Client: The target is a DUF2780 domain-containing protein from Corynebacterium.

Target sequence: MENILLGSQRPAVVSALTNVAHSVIESTGGITGMALKGGLKTATAVRDDIVPHAIDTLLPDLAAALEPYWNTYSAGGFAGSFGAYLAENSSSVTADLAAIADGYVEGHDIGALKKLYTSARNKGLEVLGKHLGELGDTLEKFA

Starting antibody Fv, each chain numbered sequentially: VH: EVKLEESGGGLVQPGGSMKLSCAASGFTFSDYIMDWVRQSPEKGLEWVAEIGAEILKYAIHYAESVKGRFTVSRDDSKSSVYLQMNSLRAEDTGIYYCSGNLGLYWGQGTLVTVSA VL: QVVLTQSPGIMSASPGEKVTITCSASSSVIIFYWFQQKPGTSPKLWIYSADILQSGVPARFRGSGSGTSYSLTISRMEAEDAATYYCQQMDATTTTFGGGTKLEIK

This is the structural model for those sequences.
């Protein structure tokens, strides 16, 4: 999986994941949805391509973190879908993805955006955990 | 339900000291930035201090008007944030609010009066 | 340090009137919020990210602006909208508030 996501299809993968991120944020209601939309709007004002840029920047770490899950899913005969497999392991997958995002924020100077990240982190991870099915199914289309 | 409750306010003479407390419940306290904000009729709302979440390494920032006199701290095991105020001045008089998660949560405030 | 200047300091409006409150910044800001406060109560986050209404805020409210110029508009004033409104900005290390606009009902 890692070689495919970081190879010639990388631009298409970034585009597909960008569409997933926007769709998830738009479909999330209530106070959580408003907080995520506000954070995204503020980040986009700093950099208008912030979502695809962040996805592309983090894609190597994302691919590396998901590779063990892919290997187990594929060794098990592709039962169901990769998205369903990630959703069944949502606690550990979410923790692994959180570590990637935390590491980026800790290792880079993103100015005031670090406050928005801190505010949105837990609710963002909760939303991510609920949409691991879409994430995994989207990535499987490239495999 | 998120709740923030300030305590420790009262009357103090200029040059004196006072410690405010804010007890929090209803959220994972260590995950969020906490702020102290004060209010007076003359200045309205005035930010005083900020203490970061665990992921921010609990970074601390102060308004210039209080640097060197005020100390913010937190105790995540007690879900509490504190403001130690020293060398108090008349202009420090006001209602002191505990605020969390970038102003999403507010306590009811505690009144501090600095008067001779 | 970013200075936020609100205008007007005080205003009155009759029911049904359009109200506009402005906030200008001494330099471009990134995180910009509006708070509503009624006498005897704590401030409430009202509008965040310049134009996104907090849950429970009536649709007659609108936030707008970017960079150094921001506004809060009430399309039709209602008695319950009488309050003091504060703008706020945050950067990586500091937070500042505007001086407030007291909005009264005629």
């Amino acid at each position: 999986m890692e070689n495919i996501l970081l190879g010639s299809q990388r631009p298409a993968v970034v585009s597909a994941l960008t569409n997933v991120a926007h769709s998830v944020i738009e479909s999330t209601g209530g106070i959580t949805g408003m907080a995520l939309k506000g954070g995204l709007k503020t980040a986009t004002a700093v950099r208008d391509d912030i979502v695809p840029h962040a996805i592309d920047t983090l894609l190597p770490d994302l691919a590396a973190a998901l590779e063990p899950y892919w290997n187990t899913y594929s060794a098990g005969g592709f039962a169901g879908s990769f998205g369903a497999y990630l959703a069944e392991n949502s606690s550990s997958v979410t923790a692994d993805l959180a570590a990637i995002a935390d590491g980026y924020v800790e290792g880079h100077d993103i100015g005031a955006l670090k406050k928005l990240y801190t505010s949105a982190r837990n609710k963002g991870l909760e939303v991510l955990g609920k949409h691991l099915g879409e994430l995994g199914d989207t990535l499987e289309k490239f495999a | 339900e998120v709740k923030l409750e300030e305590s420790g306010g009262g009357l103090v003479q200029p040059g004196g000291s006072m410690k405010l407390s804010c007890a929090a419940s209803g959220f994972t306290f260590s995950d969020y930035i906490m702020d102290w904000v004060r209010q007076s009729p003359e200045k309205g709302l005035e930010w005083v201090a900020e203490i970061g979440a665990e992921i921010l390494k609990y970074a601390i920032h102060y308004a210039e008007s209080v640097k060197g006199r005020f100390t913010v701290s937190r105790d995540d095991s007690k879900s509490s944030v504190y403001l130690q105020m020293n060398s108090l001045r008349a202009e420090d008089t006001g209602i002191y609010y505990c605020s969390g998660n970038l102003g999403l949560y507010w306590g009811q405030g505690t009144l501090v009066t600095v008067s001779a | 340090q970013v200075v936020l200047t609100q205008s007007p300091g005080i205003m009155s409006a009759s029911p049904g009137e359009k109200v506009t409150i402005t906030c200008s910044a001494s330099s471009s800001v990134i995180i910009f919020y509006w708070f509503q406060q009624k006498p005897g109560t704590s401030p409430k986050l009202w509008i965040y990210s310049a134009d996104i209404l907090q849950s429970g805020v009536p649709a007659r409210f609108r936030g707008s602006g970017s960079g150094t110029s921001y506004s809060l508009t009430i399309s039709r004033m209602e008695a319950e909208d009488a309050a003091t409104y504060y703008c706020q900005q945050m950067d990586a290390t500091t937070t500042t508030f505007g001086g407030g606009t007291k909005l009264e009902i005629k």

Consultant: None of these binders has been made or assayed, so all structures and binding effects are predictions.

Client: What does light D91T do?

Consultant: Light Asp91 hydrogen-bonds through its backbone to target Lys115. The change is predicted to be harmless but no help, so the parent sequence stays. Threonine keeps the bond, presumably because it needs no particular side chain.

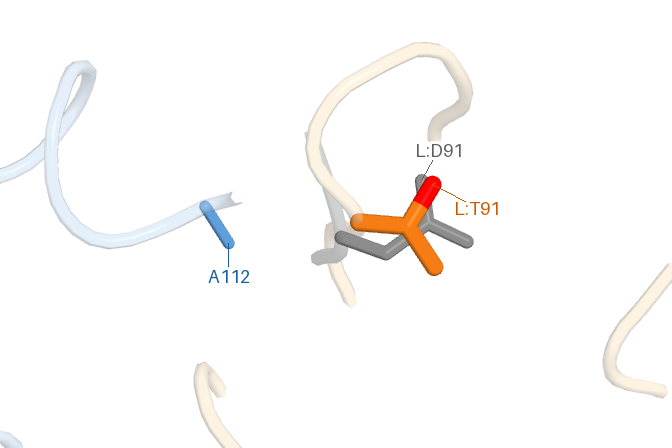
Light D91T near target Ala112, with the old side chain gray, the new one orange and target residues blue. Throughout, dashed lines are the polar contacts of just the one model drawn; the text goes by what most predictions agree on, which may be fewer bonds.

Client: And heavy N101G?

Consultant: Heavy Asn101 rests against target Ser119 and hydrogen-bonds to it. The modelled interaction gets much weaker. Glycine makes no lasting contact, and may also loosen the CDR-H3 loop.

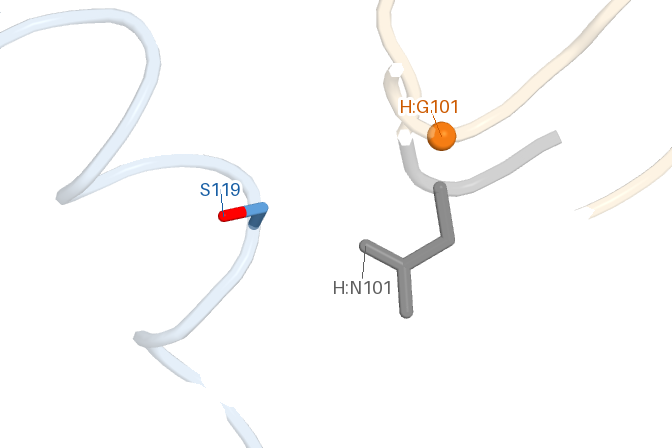
Heavy N101G beside target Ser119.

Client: How about light I30W?

Consultant: Light Ile30, in CDR-L1, lies against target Val46. This mutant is a far poorer predicted binder. Tryptophan still touches that valine, so the contacts don't explain the drop, though its bulk may fit badly.

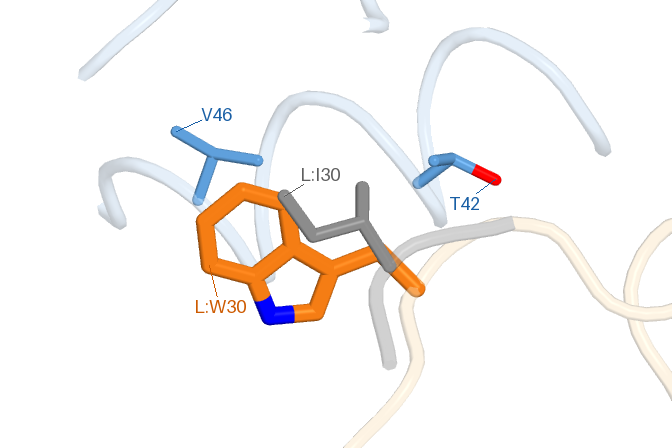
Light I30W with target Thr42 and Val46.

Client: What happens with heavy I33M?

Consultant: Heavy Ile33, in CDR-H1, contacts target Lys115 and Thr118. Predicted binding is about the same, and the change is not kept. Methionine holds only the lysine, suggesting the threonine contact is dispensable here.

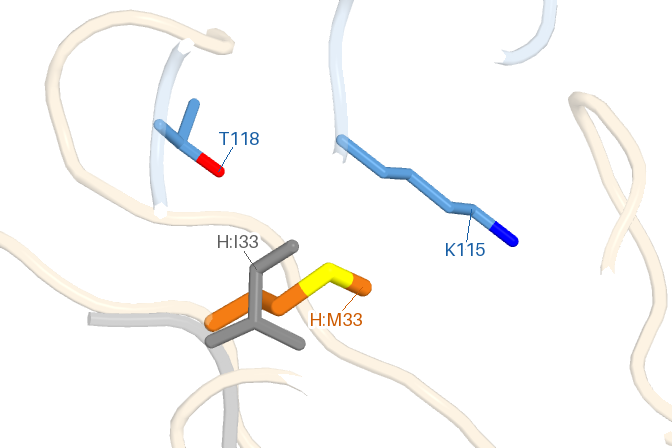
Heavy I33M with target Lys115 and Thr118.

Client: And light I31F?

Consultant: Light Ile31 sits against target Ala112 and Leu116. The change is predicted to be harmful. Phenylalanine additionally reaches target Thr42 and Leu113, but light Asp51 stops packing against target Lys41. The ring may disturb the surrounding fit.

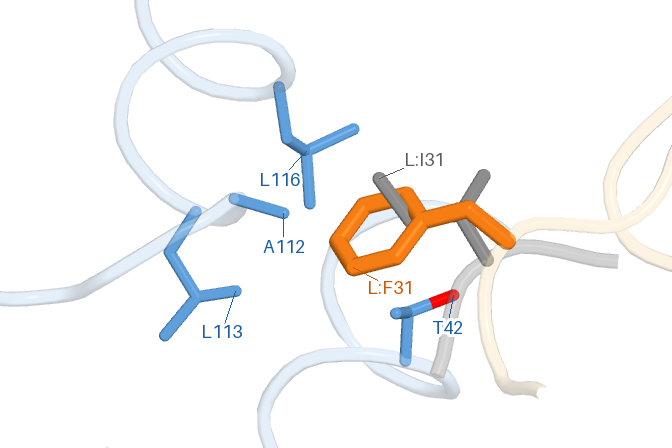
Light I31F among target Thr42, Ala112, Leu113 and Leu116.

Client: What about heavy I55F?

Consultant: Heavy Ile55, in CDR-H2, touches target Asp102 and Tyr117. The mutant is a better predicted binder and becomes the parent sequence. Phenylalanine keeps both contacts and adds target Val105, Thr118 and Arg121, probably covering this helical surface more fully. Heavy Asp31 also gains a salt bridge to target Arg121, and light Met90 meets target Lys115, although some light-chain packing is lost elsewhere.

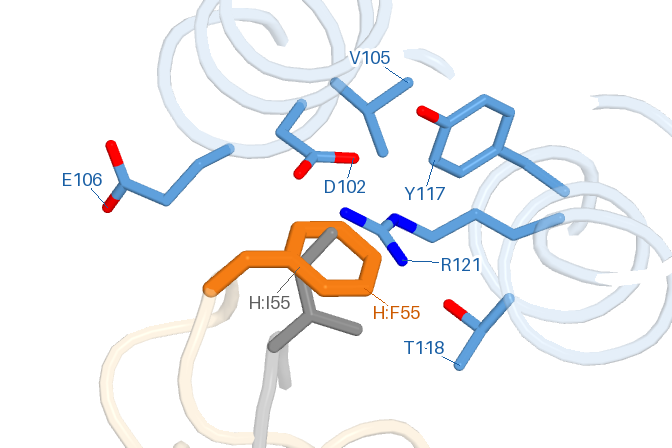
Heavy I55F with target Asp102, Val105, Tyr117, Thr118 and Arg121.

Client: What if heavy I33M/light M90L come together?

Consultant: Both original residues contact target Lys115, and heavy Ile33 also touches target Thr118. The modelled interaction weakens. Heavy Met33 keeps both contacts, but light Leu90 only grazes the target, and the salt bridge to target Arg121 disappears. The leucine is a plausible cause, but heavy I33M alone is neutral in a different parent sequence, so blame is uncertain.

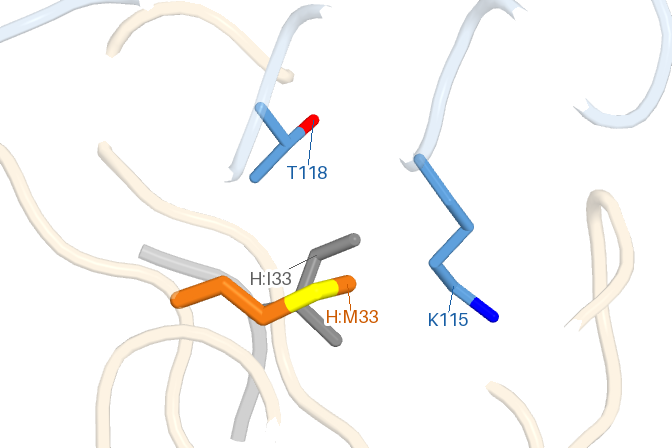
Heavy I33M beside target Lys115 and Thr118.

Client: And light I30S?

Consultant: In this parent sequence, light Ile30 contacts target Val46 and Ala112. Serine makes a poorer predicted binder. It merely brushes target Thr42 and Ala112, and is probably too small and polar to cover the valine.

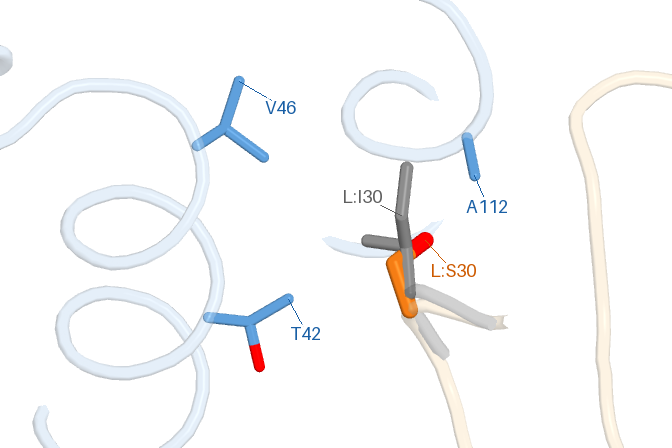
Light I30S with target Thr42, Val46 and Ala112.

Client: How does light S49R fare?

Consultant: Light Ser49, in CDR-L2, nestles against target Gly38 and hydrogen-bonds to its backbone and to target Thr42. The change is predicted to be very harmful. Arginine leans on the threonine but loses both bonds. This close approach to the helix seems to need a small side chain.

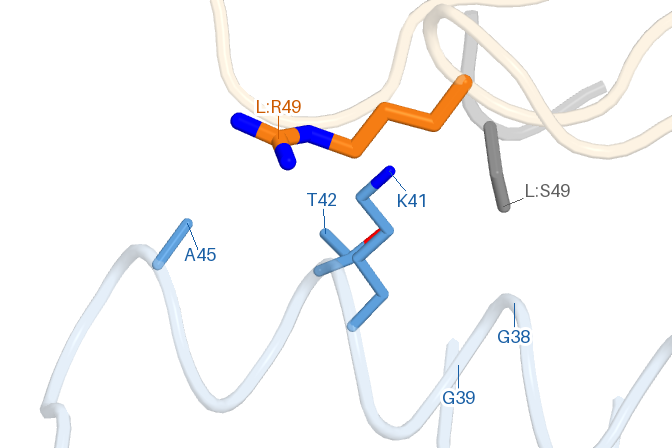
Light S49R near target Gly38, Lys41 and Thr42.

Client: What about heavy F55W/K57S?

Consultant: Heavy Phe55 covers the patch around target Tyr117, while heavy Lys57 forms a salt bridge with target Glu106. The modelled interaction is far weaker. Tryptophan covers a similar patch and hydrogen-bonds to target Thr118, but serine has no stable contact, and the bridges to target Glu106 and Arg121 are gone. Either added bulk or lost charge could be responsible.

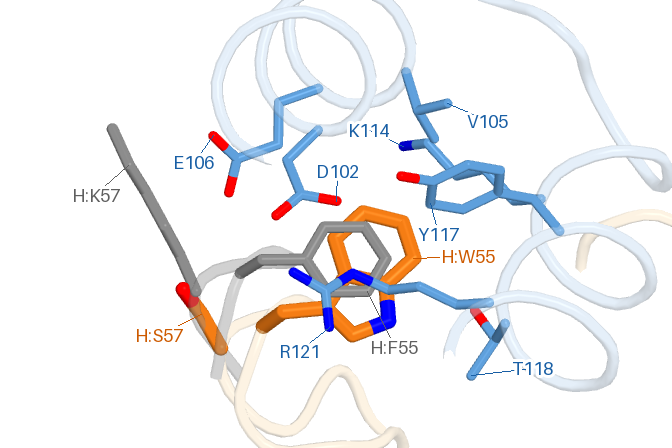
Heavy F55W/K57S with target Glu106, Tyr117, Thr118 and Arg121.

Client: And heavy A53S/F55Y?

Consultant: Heavy Ala53 just skims target Thr118, part of the patch under heavy Phe55. The pair gives a much poorer predicted binder. Serine stays marginal, while tyrosine retains only target Tyr117 and Arg121. Its hydroxyl may be hard to accommodate, although this mutant cannot separate the changes.

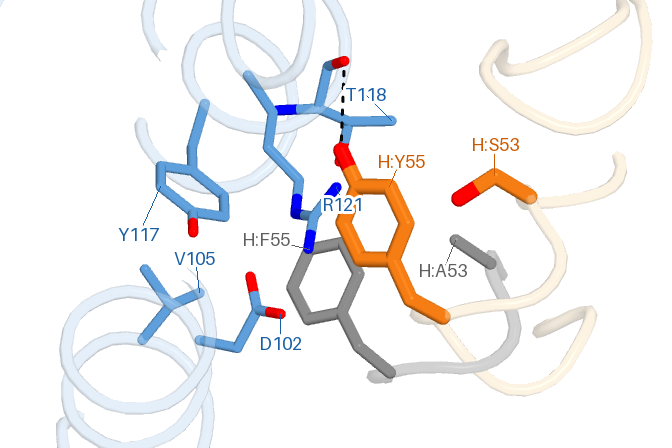
Heavy A53S/F55Y with target Asp102, Val105, Tyr117, Thr118 and Arg121.

Client: What does heavy E50N do?

Consultant: Heavy Glu50 makes a salt bridge with target Lys115. The modelled interaction weakens greatly. The mutant cannot be placed reliably on the target, which suggests that this charge pair anchors the interface.

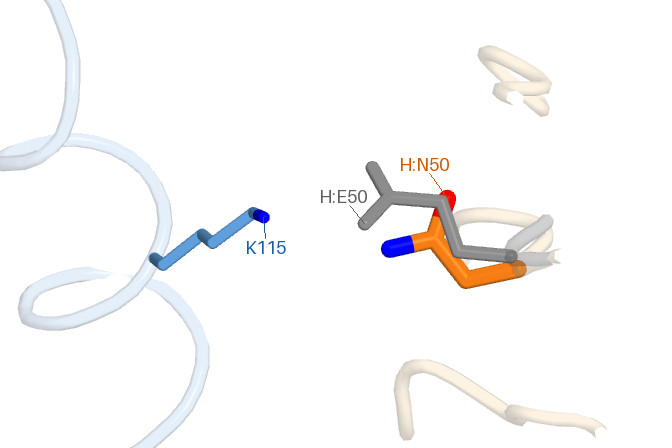
Heavy E50N overlaid on the parent sequence's pose, beside target Lys115.

Client: How about heavy F55Y/light I30L?

Consultant: Heavy Phe55 spans the target Tyr117 patch, and light Ile30 meets target Val46 and Ala112. Together the changes are predicted to be very harmful. Leucine keeps its partners and adds target Thr42, whereas tyrosine loses target Val105 and Thr118. Suspicion again falls on tyrosine, without isolating it.

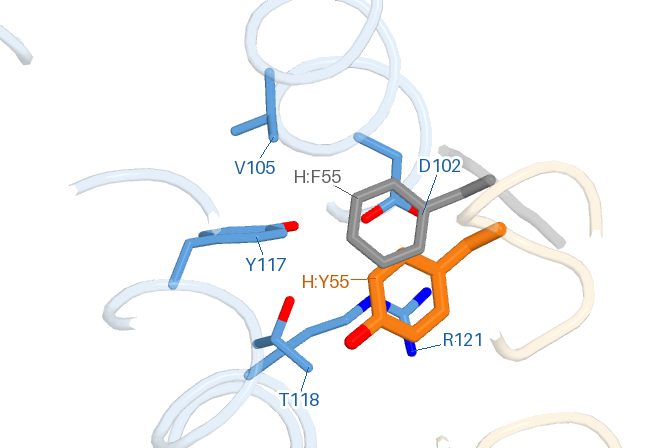
Heavy F55Y with target Asp102, Val105, Tyr117, Thr118 and Arg121.

Client: And heavy F55L/N101D?

Consultant: Heavy Phe55 occupies that same patch, and heavy Asn101 hydrogen-bonds to target Ser119. The modelled interaction gets stronger, and this becomes the parent sequence. Leucine touches only target Asp102 and Tyr117, but aspartate keeps the serine bond and adds a salt bridge to target Lys123. Heavy Leu104 also reaches target Ile31. The new charge pair may outweigh the smaller patch, but neither change is seen alone.

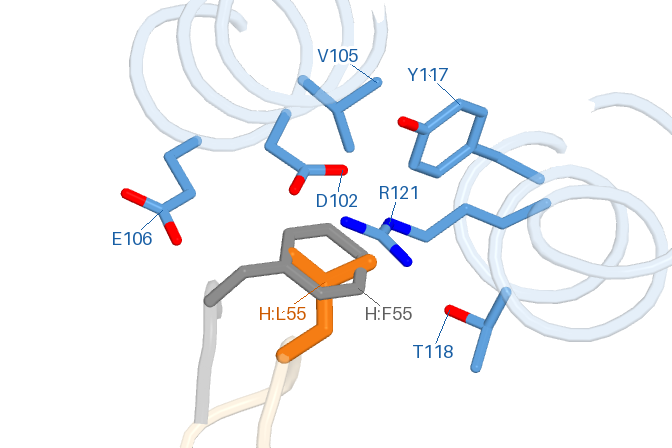
Heavy F55L with target Asp102, Val105, Tyr117, Thr118 and Arg121.

Client: What happens with light Q54A?

Consultant: Light Gln54 has only glancing contact with target Gly30, Ile31 and Met34. The change is predicted to be neutral and is not kept. Alanine still brushes the methionine, and the glutamine probably contributes little.

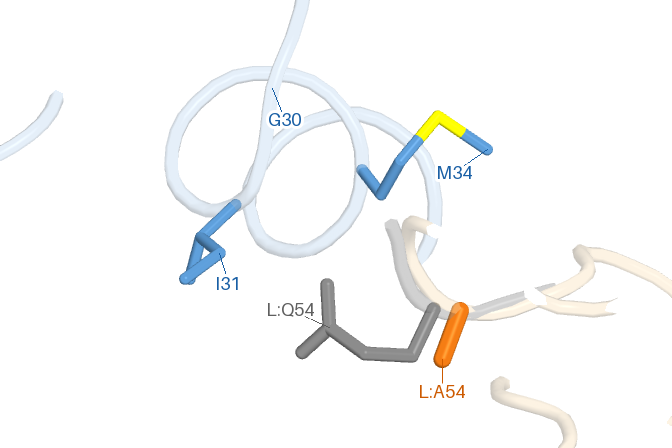
Light Q54A near target Gly30, Ile31 and Met34.

Client: And light I52S/S55M?

Consultant: Light Ile52 lies against target Met34, Lys37 and Gly38, and light Ser55 against target Gly30 and Ile31. Predicted binding hardly moves, so the parent sequence stands. Light Ser52 hydrogen-bonds to target Lys41, and light Met55 touches target Gly30. The new bond may offset lost packing.

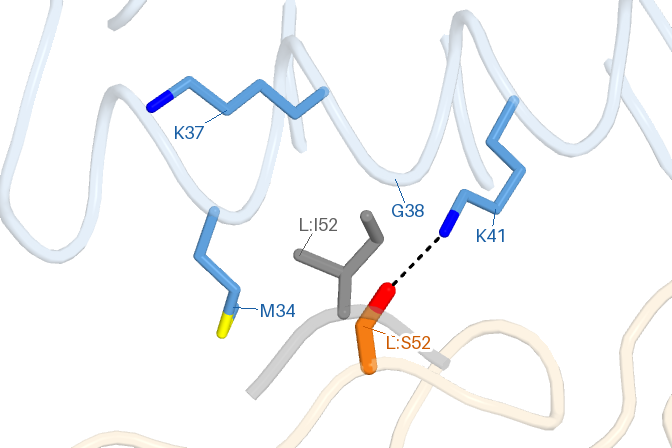
Light I52S with target Met34, Lys37, Gly38 and Lys41.

Client: What about heavy L55Y?

Consultant: Heavy Leu55 contacts target Asp102 and Tyr117. The mutant is a poorer predicted binder. Tyrosine adds target Arg121, but heavy Ile33 loses target Lys115 and heavy Leu56 loses target Lys114. Here tyrosine is the only change, and since phenylalanine does well at this position, the hydroxyl is a likelier problem than the ring.

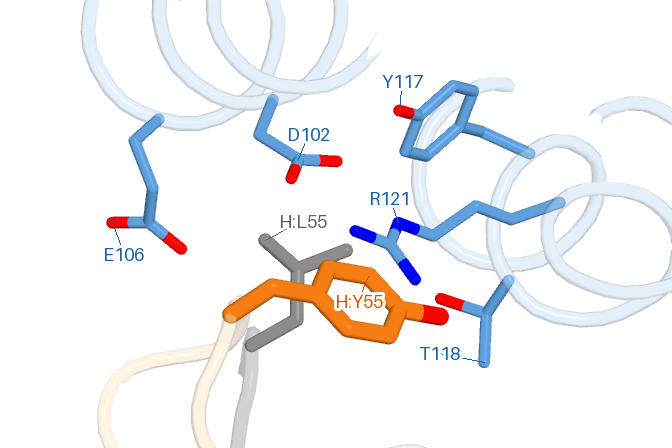
Heavy L55Y with target Asp102, Tyr117 and Arg121.

Client: Which design is best overall?

Consultant: The best predicted binder carries heavy I55L/N101D relative to the start, and its interface is modelled with confidence.

Final sequence: VH: EVKLEESGGGLVQPGGSMKLSCAASGFTFSDYIMDWVRQSPEKGLEWVAEIGAELLKYAIHYAESVKGRFTVSRDDSKSSVYLQMNSLRAEDTGIYYCSGDLGLYWGQGTLVTVSA VL: QVVLTQSPGIMSASPGEKVTITCSASSSVIIFYWFQQKPGTSPKLWIYSADILQSGVPARFRGSGSGTSYSLTISRMEAEDAATYYCQQMDATTTTFGGGTKLEIK

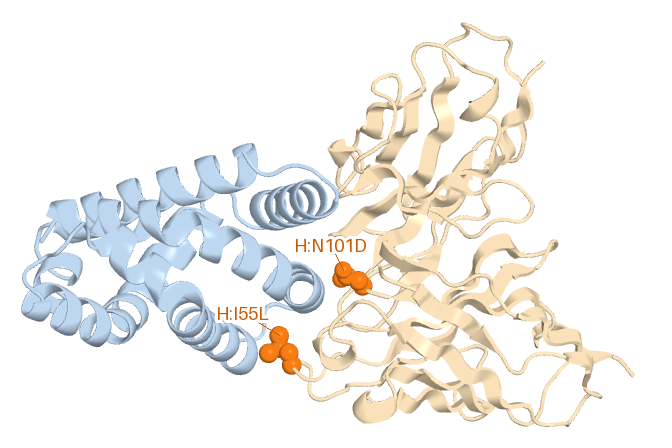
The final complex, with the target pale blue, the binder pale orange and the heavy I55L/N101D side chains as orange spheres.

Client: So what does this target want from a binder?

Consultant: The predictions favor acidic partners for two target lysines: heavy Glu50 for target Lys115, and heavy Asp101 for target Lys123, with its hydrogen bond to target Ser119 preserved. Heavy position 55 suits a nonpolar side chain against target Tyr117, either phenylalanine or, alongside heavy Asp101, leucine. On the light chain, they favor a small hydrogen-bonding serine at 49 and medium-sized hydrophobic isoleucines at 30 and 31. Light positions 54 and 91, and 52 and 55 as a pair, appear more forgiving.

They argue against removing the charge at heavy 50, and against glycine at heavy 101, tyrosine at heavy 55, arginine at light 49, serine or tryptophan at light 30, and phenylalanine at light 31. A larger side chain can touch more of this target and still give a poorer predicted binder.